The binder, an antibody Fv, covers a stretch of strands, neighbouring loops and a short helix on the lipoyl-binding domain of the glycine cleavage system H protein from Treponema denticola. This surface mixes hydrophobic side chains with glutamates and exposed backbone.

Target sequence: IGIIGISDYAQSEMGDVVFIELPEVGDEVTADKACATVESVKAVFEIISPMTGKVVEINEELLDAPEKINEDAFGSWFFKVE

Starting heavy and light chains: VH: QVQLQESGPGLVKPSETLSLTCTVSGGSISSGPYYWGWIRQPPGKGLEWIGSILYTGRSYYNPSLKSRVTISVDTSKNQFSLKMNSMTAADTAVYYCARSGGKQIEPYLIVQPRSFPYWGQGTLVTVSS VL: QSALTQPPSVSGAPGQRVAISCTGSSANIGASVDVHWYQQLPRTAPKLLIYGNDKRPSGVPDRFSGSQSGTSASLVITGLQPEDEADYFCQSVDSNVFAQVFGTGTKVTVL

A model of the two together, with the target as the first chain:
Amino acid sequence: IGIIGISDYAQSEMGDVVFIELPEVGDEVTADKACATVESVKAVFEIISPMTGKVVEINEELLDAPEKINEDAFGSWFFKVE
Amino acid sequence: QVQLQESGPGLVKPSETLSLTCTVSGGSISSGPYYWGWIRQPPGKGLEWIGSILYTGRSYYNPSLKSRVTISVDTSKNQFSLKMNSMTAADTAVYYCARSGGKQIEPYLIVQPRSFPYWGQGTLVTVSS
Amino acid sequence: QSALTQPPSVSGAPGQRVAISCTGSSANIGASVDVHWYQQLPRTAPKLLIYGNDKRPSGVPDRFSGSQSGTSASLVITGLQPEDEADYFCQSVDSNVFAQVFGTGTKVTVL
């Protein structure tokens, strides 16, 4: 099980996060391909998957409260892949 | 390099709908989550952002125009389009299409800032009876 | 209300320094939202001149510089040249409604 998220440095570069688009449970993600989108007041950020696999869980709290990424990058995991 | 070219009518009658298309060459709309934008400039006046769209169809609009504007993307034609309803003389302007920039900041993160480094030539749209 | 305020015009002789202010609010520049600047020569499309407050794209001379402090930003042109005669626009984002916002524009005249 791989856990996909971003570093604290990455969230500091993003500025205030306002929206996140995650894959759905059951979706396939491919190594080195885009798998999620994070939007901030500064920019849009494309998340590239480090691995290939099937999405088994998403962090639904981020869909309603994406600003948690700025508050706690480590605790704000995006999705899990097997 | 990516190039953008506006196309559409140069004359629109009052109350009618403006339809413009931006054709993208030298790159693909679906290559990343770039903002594809429409910006206008009335003659002798400043720039006004109309709206922007991502290749997924997710769009953002200037609140003052949102009720009468639709932006759409057609990735199979490598085009994005503007529809603006209920045109008036105040809508006479040069209309530009534009694309945001992109920069990789980590191995697995690409940023698309909200600046526009790439612009079309612009097309004058006149609203007249 | 949503536009960023710029002086309508500034002027200088060749070789001089000119500065263009861009005044926003707590909802945009004051919310740590980056400021971008564009140069527009007559009858041409805008050209990105400064992005991210102070960064120059490739090909933009270092006599153009940008800065941001508080709710305002500034574009400075040193060593003013005749080809710098153009309109200049700042740009930011209104963080409440996520709308791109341009400044009112400044005409630079080279005397």
């Amino acid at each position: 099980i791989g856990i996909i998220g971003i570093s604290d440095y990455a969230q500091s570069e993003m500025g205030d996060v306002v929206f996140i688009e995650l894959p759905e449970v059951g979706d396939e993600v491919t190594a080195d391909k885009a798998c999620a989108t994070v939007e901030s007041v500064k920019a849009v950020f494309e998340i590239i998957s480090p691995m290939t696999g099937k999405v088994v869980e998403i962090n639904e709290e981020l869909l309603d409260a994406p600003e948690k990424i700025n508050e706690d990058a480590f605790g704000s995991w995006f999705f899990k892949v097997e | 390099q990516v190039q953008l070219q506006e196309s559409g009518p140069g004359l629109v009658k009052p109350s009618e709908t403006l339809s413009l298309t931006c054709t993208v060459s030298g790159g693909s709309i679906s290559s990343g989550p770039y903002y594809w934008g429409w910006i206008r400039q009335p003659p002798g006046k400043g720039l006004e952002w109309i709206g922007s769209i991502l290749y997924t169809g997710r769009s953002y609009y200037n609140p003052s125009l949102k009720s009468r504007v639709t932006i759409s993307v057609d990735t199979s034609k490598n085009q994005f389009s503007l529809k603006m309803n209920s045109m008036t003389a105040a809508d006479t302007a040069v209309y530009y299409c534009a694309r945001s920039g992109g920069k990789q900041i980590e191995p697995y993160l690409i940023v698309q800032p909200r600046s526009f480094p790439y612009w079309g030539q612009g097309t004058l749209v006149t609203v007249s009876s | 209300q949503s536009a960023l305020t710029q002086p309508p015009s500034v002027s200088g002789a060749p070789g001089q320094r000119v500065a263009i202010s861009c005044t926003g609010s707590s909802a945009n520049i004051g919310a740590s939202v980056d400021v971008h600047w564009y140069q527009q020569l007559p009858r041409t499309a805008p050209k990105l001149l400064i992005y991210g407050n102070d960064k120059r794209p490739s090909g933009v001379p270092d006599r153009f510089s940008g800065s941001q402090s508080g709710t305002s930003a500034s574009l400075v042109i040193t060593g003013l040249q005749p080809e710098d005669e153009a309109d200049y626009f700042c740009q930011s984002v209104d963080s409440n409604v996520f709308a791109q916002v341009f400044g009112t524009g400044t005409k630079v005249t080279v005397l």

Every structure and every verdict on binding here is computed, not measured. Numbering runs sequentially along each chain, and binder residues are marked heavy or light. At the outset, heavy CDR-H3 pairs its backbone with target V44, E46 and I48, while CDR-H2 meets target E39.

## Round 1

Heavy L to V at position 109, heavy R to Q at 114 and light S to K at 32 together score below the parent sequence. No reliable complex emerges. In the parent, heavy L109 rests against target A10, M14 and F45, which a shorter valine may struggle to reach.

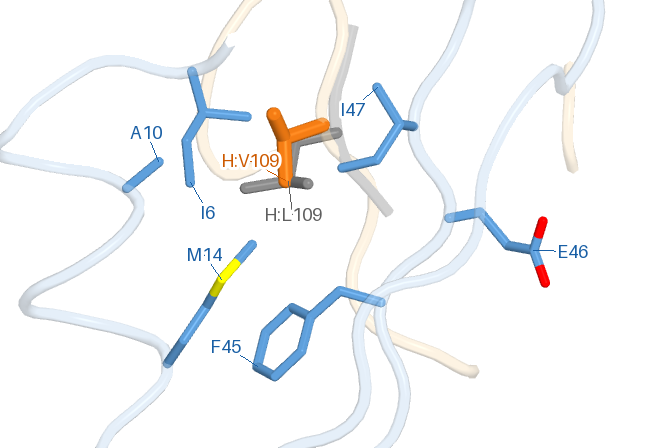
Heavy L to V at 109 near target A10, M14 and F45, with the old side chain gray, the new one orange and target residues blue. Throughout, dashed lines are the polar contacts of just the one model drawn; some don't hold up in repeat predictions, and the text doesn't count them.

## Round 2

Heavy L to E at position 109 with P to I at 113 is expected to hurt. The binder's placement becomes uncertain. Heavy P113 only grazes the target, so a charge in the hydrophobic site of heavy L109 is the likelier cause.

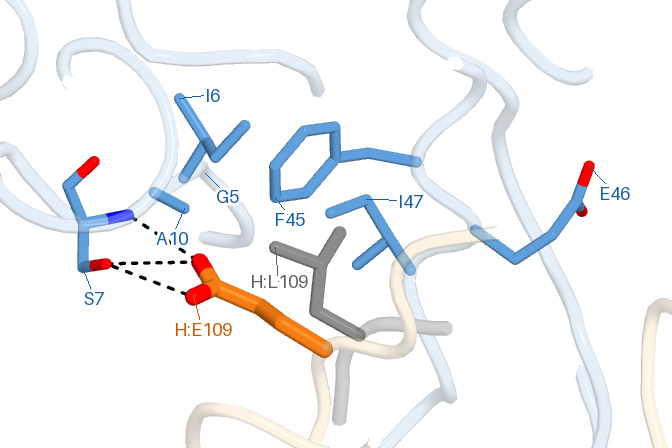
Heavy L to E at 109 near target A10, F45 and I47.

## Round 3

Replacing heavy R to L at position 58 and R to H at 114 scores below the parent, again without a dependable model. Leucine cannot reproduce heavy R58's salt bridge to target E39, and histidine may disturb heavy R114's hydrogen bonds to the target backbone.

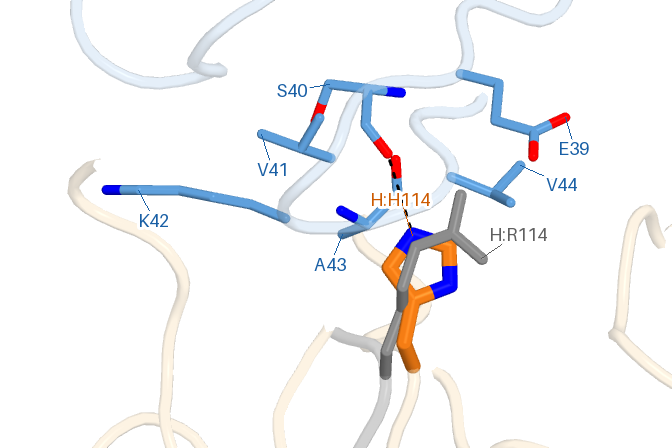
Heavy R to H at 114 beside target S40, V41 and K42.

## Round 4

Heavy Y to L at position 108 and V to L at 111 are expected to hurt. The model settles on no clear arrangement. Heavy Y108 lies across target I48, S49 and P50, and heavy V111 against F45, so shape may matter as well as hydrophobicity.

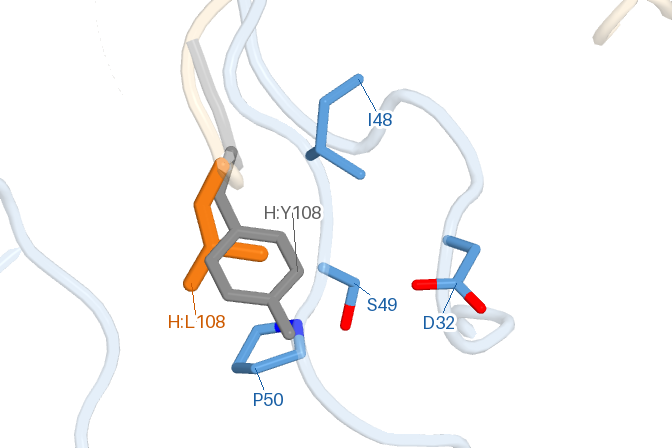
Heavy Y to L at 108 beside target I48, S49 and P50.

## Round 5

With heavy Y to R at position 60 and P to D at 113, the design scores above the parent sequence and takes its place. A salt bridge from heavy R60 to target E39 replaces the tyrosine's hydrogen bond, and heavy R58 gains one to target E21. Heavy D113 only brushes target A43. Charge pairing plausibly helps, though neither replacement is tested alone.

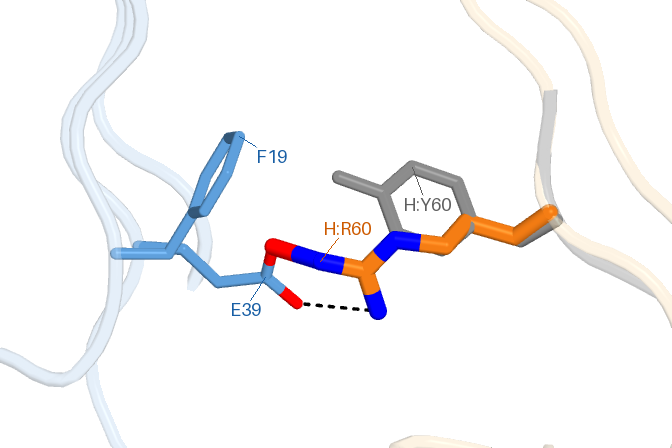
Heavy Y to R at 60 near target F19 and E39, with the old binder laid onto the new pose.

## Round 6

Heavy R to N at position 60, P to S at 107 and L to Y at 109 score far below the new parent. Heavy N60 gives up the salt bridge to target E39. Heavy Y109 trades target M14 and F45 for I6, A10, I47 and a hydrogen bond to the S7 backbone, apparently without making up the loss.

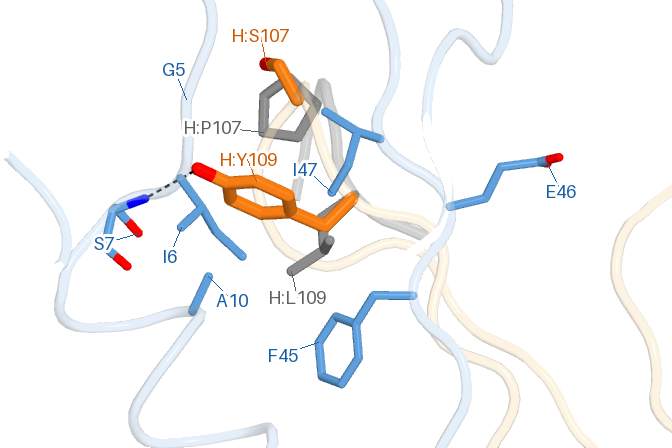
Heavy L to Y at 109 and P to S at 107 near target I6, S7, A10 and I47.

## Round 7

Three heavy replacements, P to L at position 107, Y to E at 108 and L to A at 109, are expected to hurt. Heavy E108 gains hydrogen bonds to target S7 but stops covering I48, S49 and P50, while heavy A109 loses target M14 and F45. Polar contacts seem a poor exchange for that buried surface.

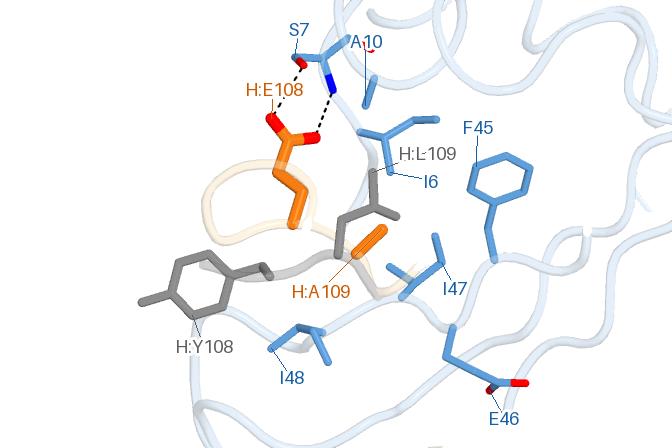
Heavy Y to E at 108 and L to A at 109 near target S7, F45 and I48.

## Round 8

Heavy P to G at position 107 plus light Q to G at 100 scores far below the parent. Neither position holds a steady target contact before or after. Yet heavy Y108 loses its packing against target I48 and S49, and heavy R58 its bridge to E21, suggesting that glycine loosens the loops.

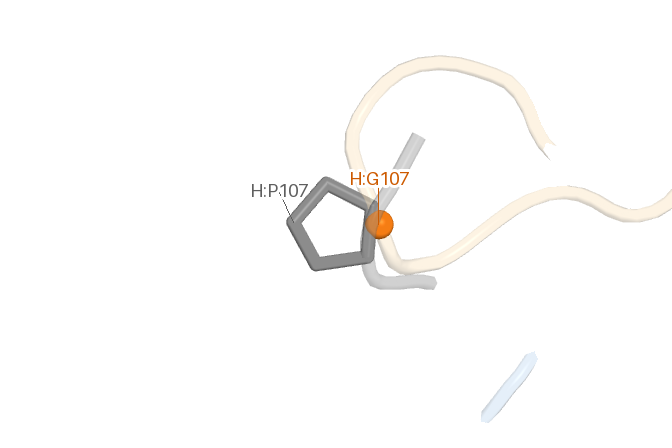
Heavy P to G at 107, with no target residue near enough to draw.

## Round 9

Heavy P to S at position 33, R to Y at 60 and R to W at 114 score far above the parent, and all three carry forward. The restored heavy Y60 hydrogen-bonds to target E39 and now also leans on V44. Heavy W114 gives up the arginine's bond to the target S40 backbone and joins it at V44. Heavy S33 stays against target E46, while heavy Y35 gains a hydrogen bond to E46 and heavy S30 one to K33. Aromatic cover of V44 and the new bonds may share the credit.

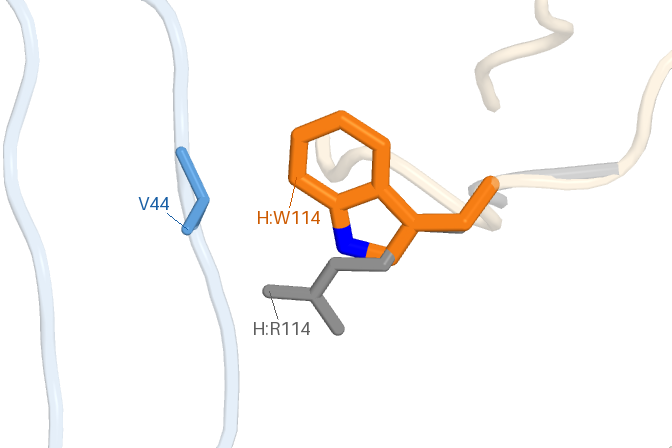
Heavy R to W at 114 beside target V44, with the old binder laid onto the new pose.

## Round 10

Heavy S to P at position 33 with Y to F at 35 is expected to hurt. Heavy P33 still meets target E46, but heavy F35 lacks the hydroxyl that bonded to it. The binder shifts, and heavy Y60 leaves target V44. That hydroxyl may help fix the orientation.

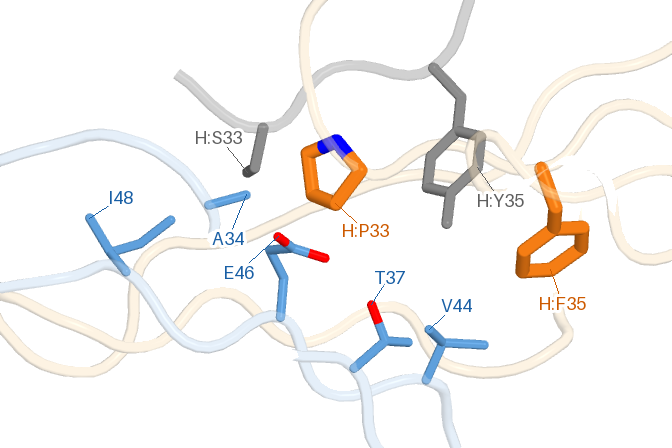
Heavy S to P at 33 and Y to F at 35 near target V44 and E46.

## Round 11

The combination of heavy Y to R at position 55, Y to D at 108 and L to M at 109 scores far below the parent. No trustworthy structure results. In the parent, heavy Y55 lies along target K33 and bonds to the A34 backbone. Arginine might be repelled by K33, while aspartate offers little cover for target I48 and P50.

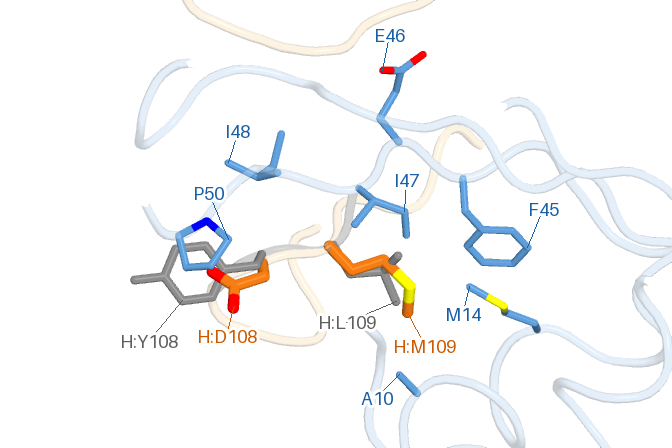
Heavy L to M at 109 and Y to D at 108 near target M14, F45, I48 and P50.

## Round 12

Heavy G to L at position 32 and light F to G at 98 are expected to hurt greatly. Light F98 sits against target E39, A43 and V44, and glycine probably leaves a gap there. Heavy L32 makes no lasting contact, and nearby heavy S30 loses its bond to target K33.

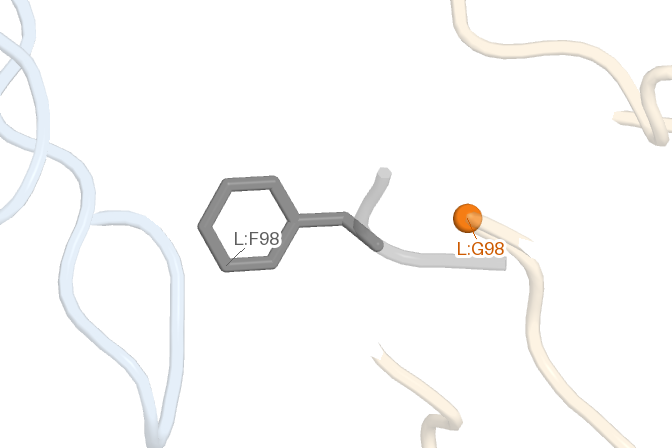
Light F to G at 98, with the old binder laid onto the new pose and no target residue near enough to draw.

## Round 13

Heavy S to Y at position 33, L to M at 54 and Y to F at 108 score about level with the parent, which is retained. Heavy F108 keeps the tyrosine's contacts, so its hydroxyl looks dispensable. Heavy Y33 reaches target I48 and heavy M54 presses closer to A34 and E46, but heavy Y35 loses packing against E46.

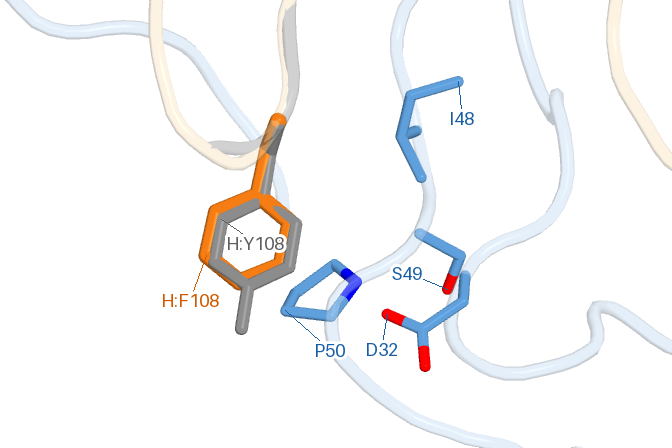
Heavy Y to F at 108 beside target I48, S49 and P50.

## Round 14

Changing heavy Y to K at position 55 and Y to F at 60 scores far below the parent. The predicted docking is unreliable. Both hydroxyls go, including the one on heavy Y60 that suits target E39, and a positive charge again replaces the ring beside target K33.

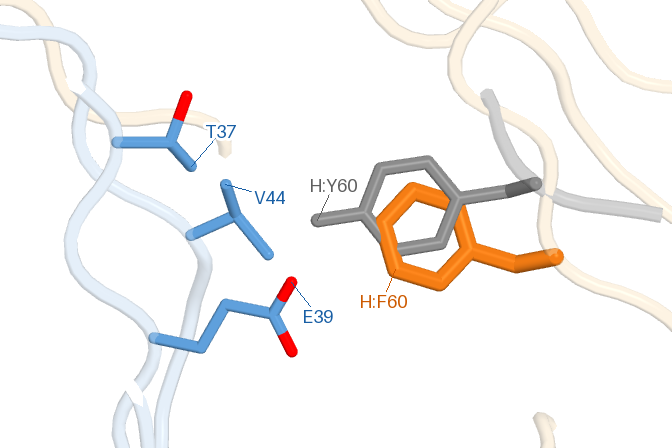
Heavy Y to F at 60 near target T37, E39 and V44.

## Round 15

Heavy Y to I at position 108 alongside Q to R at 112 is expected to hurt badly. With no credible complex, the cause is uncertain. The pair removes the ring over target I48 and P50 and alters heavy Q112's fit against target V44 and E46.

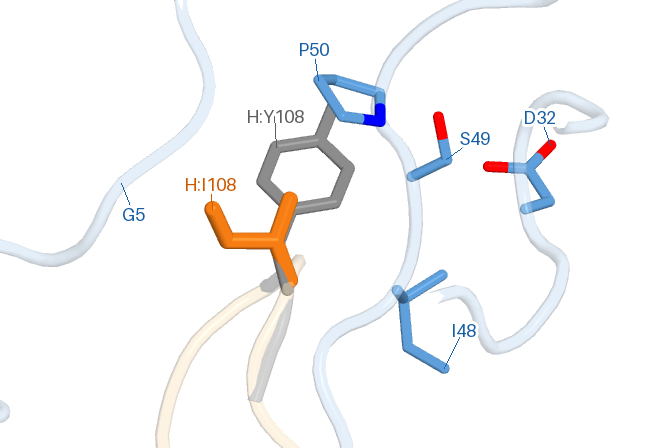
Heavy Y to I at 108 beside target I48, S49 and P50.

## Round 16

Heavy Y to F at position 60, I to T at 110 and Q to Y at 112 score below the parent. The backbone pairing survives, but the binder shifts. Heavy F60 loses the bond to target E39, and heavy T110 the packing against I48. Heavy Y112 bonds to target E46 as heavy Y35 lets go, which may bring little net gain.

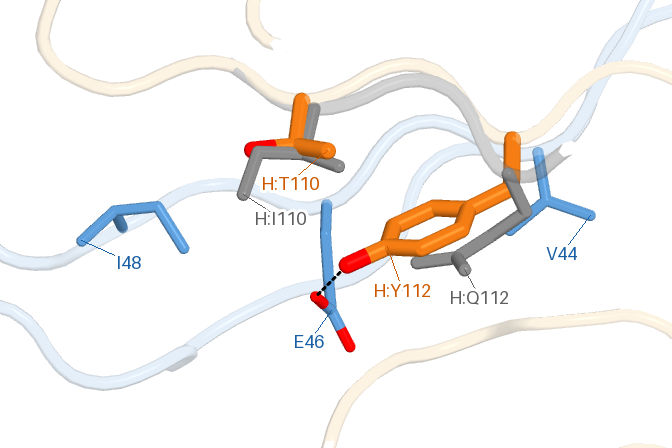
Heavy Q to Y at 112 and I to T at 110 beside target V44, E46 and I48.

## Round 17

Heavy S to E at position 30 with light F to I at 98 makes little predicted difference, and the parent stays. Heavy E30 turns a hydrogen bond to target K33 into a salt bridge. Light I98 keeps target V44 but loses E39 and A43. The changes may be small or may cancel.

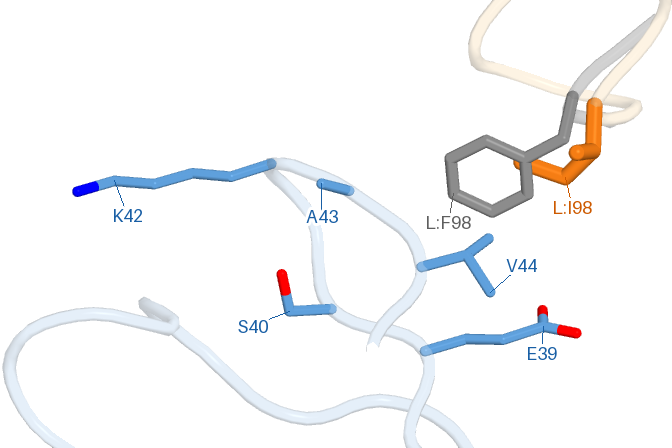
Light F to I at 98 near target E39, A43 and V44.

## What the target favors

The best design comes from round 9 and scores far above the start, with a confidently predicted interface. It differs from the start by heavy P to S at position 33, P to D at 113 and R to W at 114.

Final heavy and light chains: VH: QVQLQESGPGLVKPSETLSLTCTVSGGSISSGSYYWGWIRQPPGKGLEWIGSILYTGRSYYNPSLKSRVTISVDTSKNQFSLKMNSMTAADTAVYYCARSGGKQIEPYLIVQDWSFPYWGQGTLVTVSS VL: QSALTQPPSVSGAPGQRVAISCTGSSANIGASVDVHWYQQLPRTAPKLLIYGNDKRPSGVPDRFSGSQSGTSASLVITGLQPEDEADYFCQSVDSNVFAQVFGTGTKVTVL

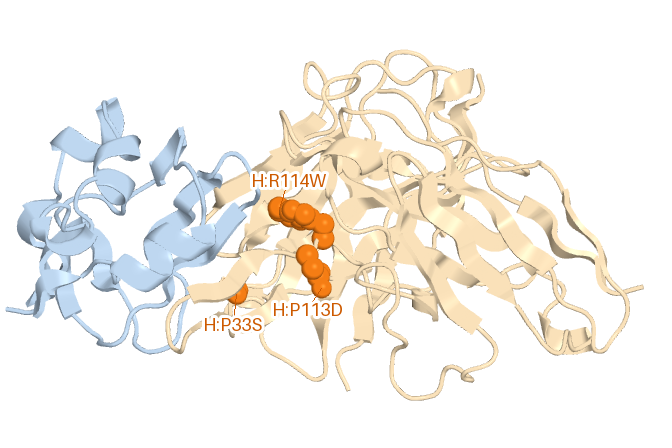
The whole final complex, with the target pale blue, the binder pale orange and side chains that differ from the start as orange spheres.

The predictions favor a CDR-H3 whose heavy positions 108, 110 and 112 pair with the backbone of target I48, E46 and V44. They favor an aromatic ring at heavy 108, leucine at heavy 109 against target M14 and F45, and hydrophobic cover of target V44 by heavy Y60, heavy W114 and light F98, where isoleucine appears tolerable.

The target's glutamates appear to want donors or positive charge: heavy R58 for E21 and E39, tyrosine or arginine at heavy 60 for E39, and heavy Y35 for E46. Target K33 suits heavy Y55 and serine or glutamate at heavy 30.

Designs score lower when they carry acids at heavy 108 or 109, positive charge at heavy 55, phenylalanine at heavy 35 or 60, glycine at light 98 or 100, or any tested substitute for heavy P107. Every round combines replacements, so these single-position preferences remain inferences.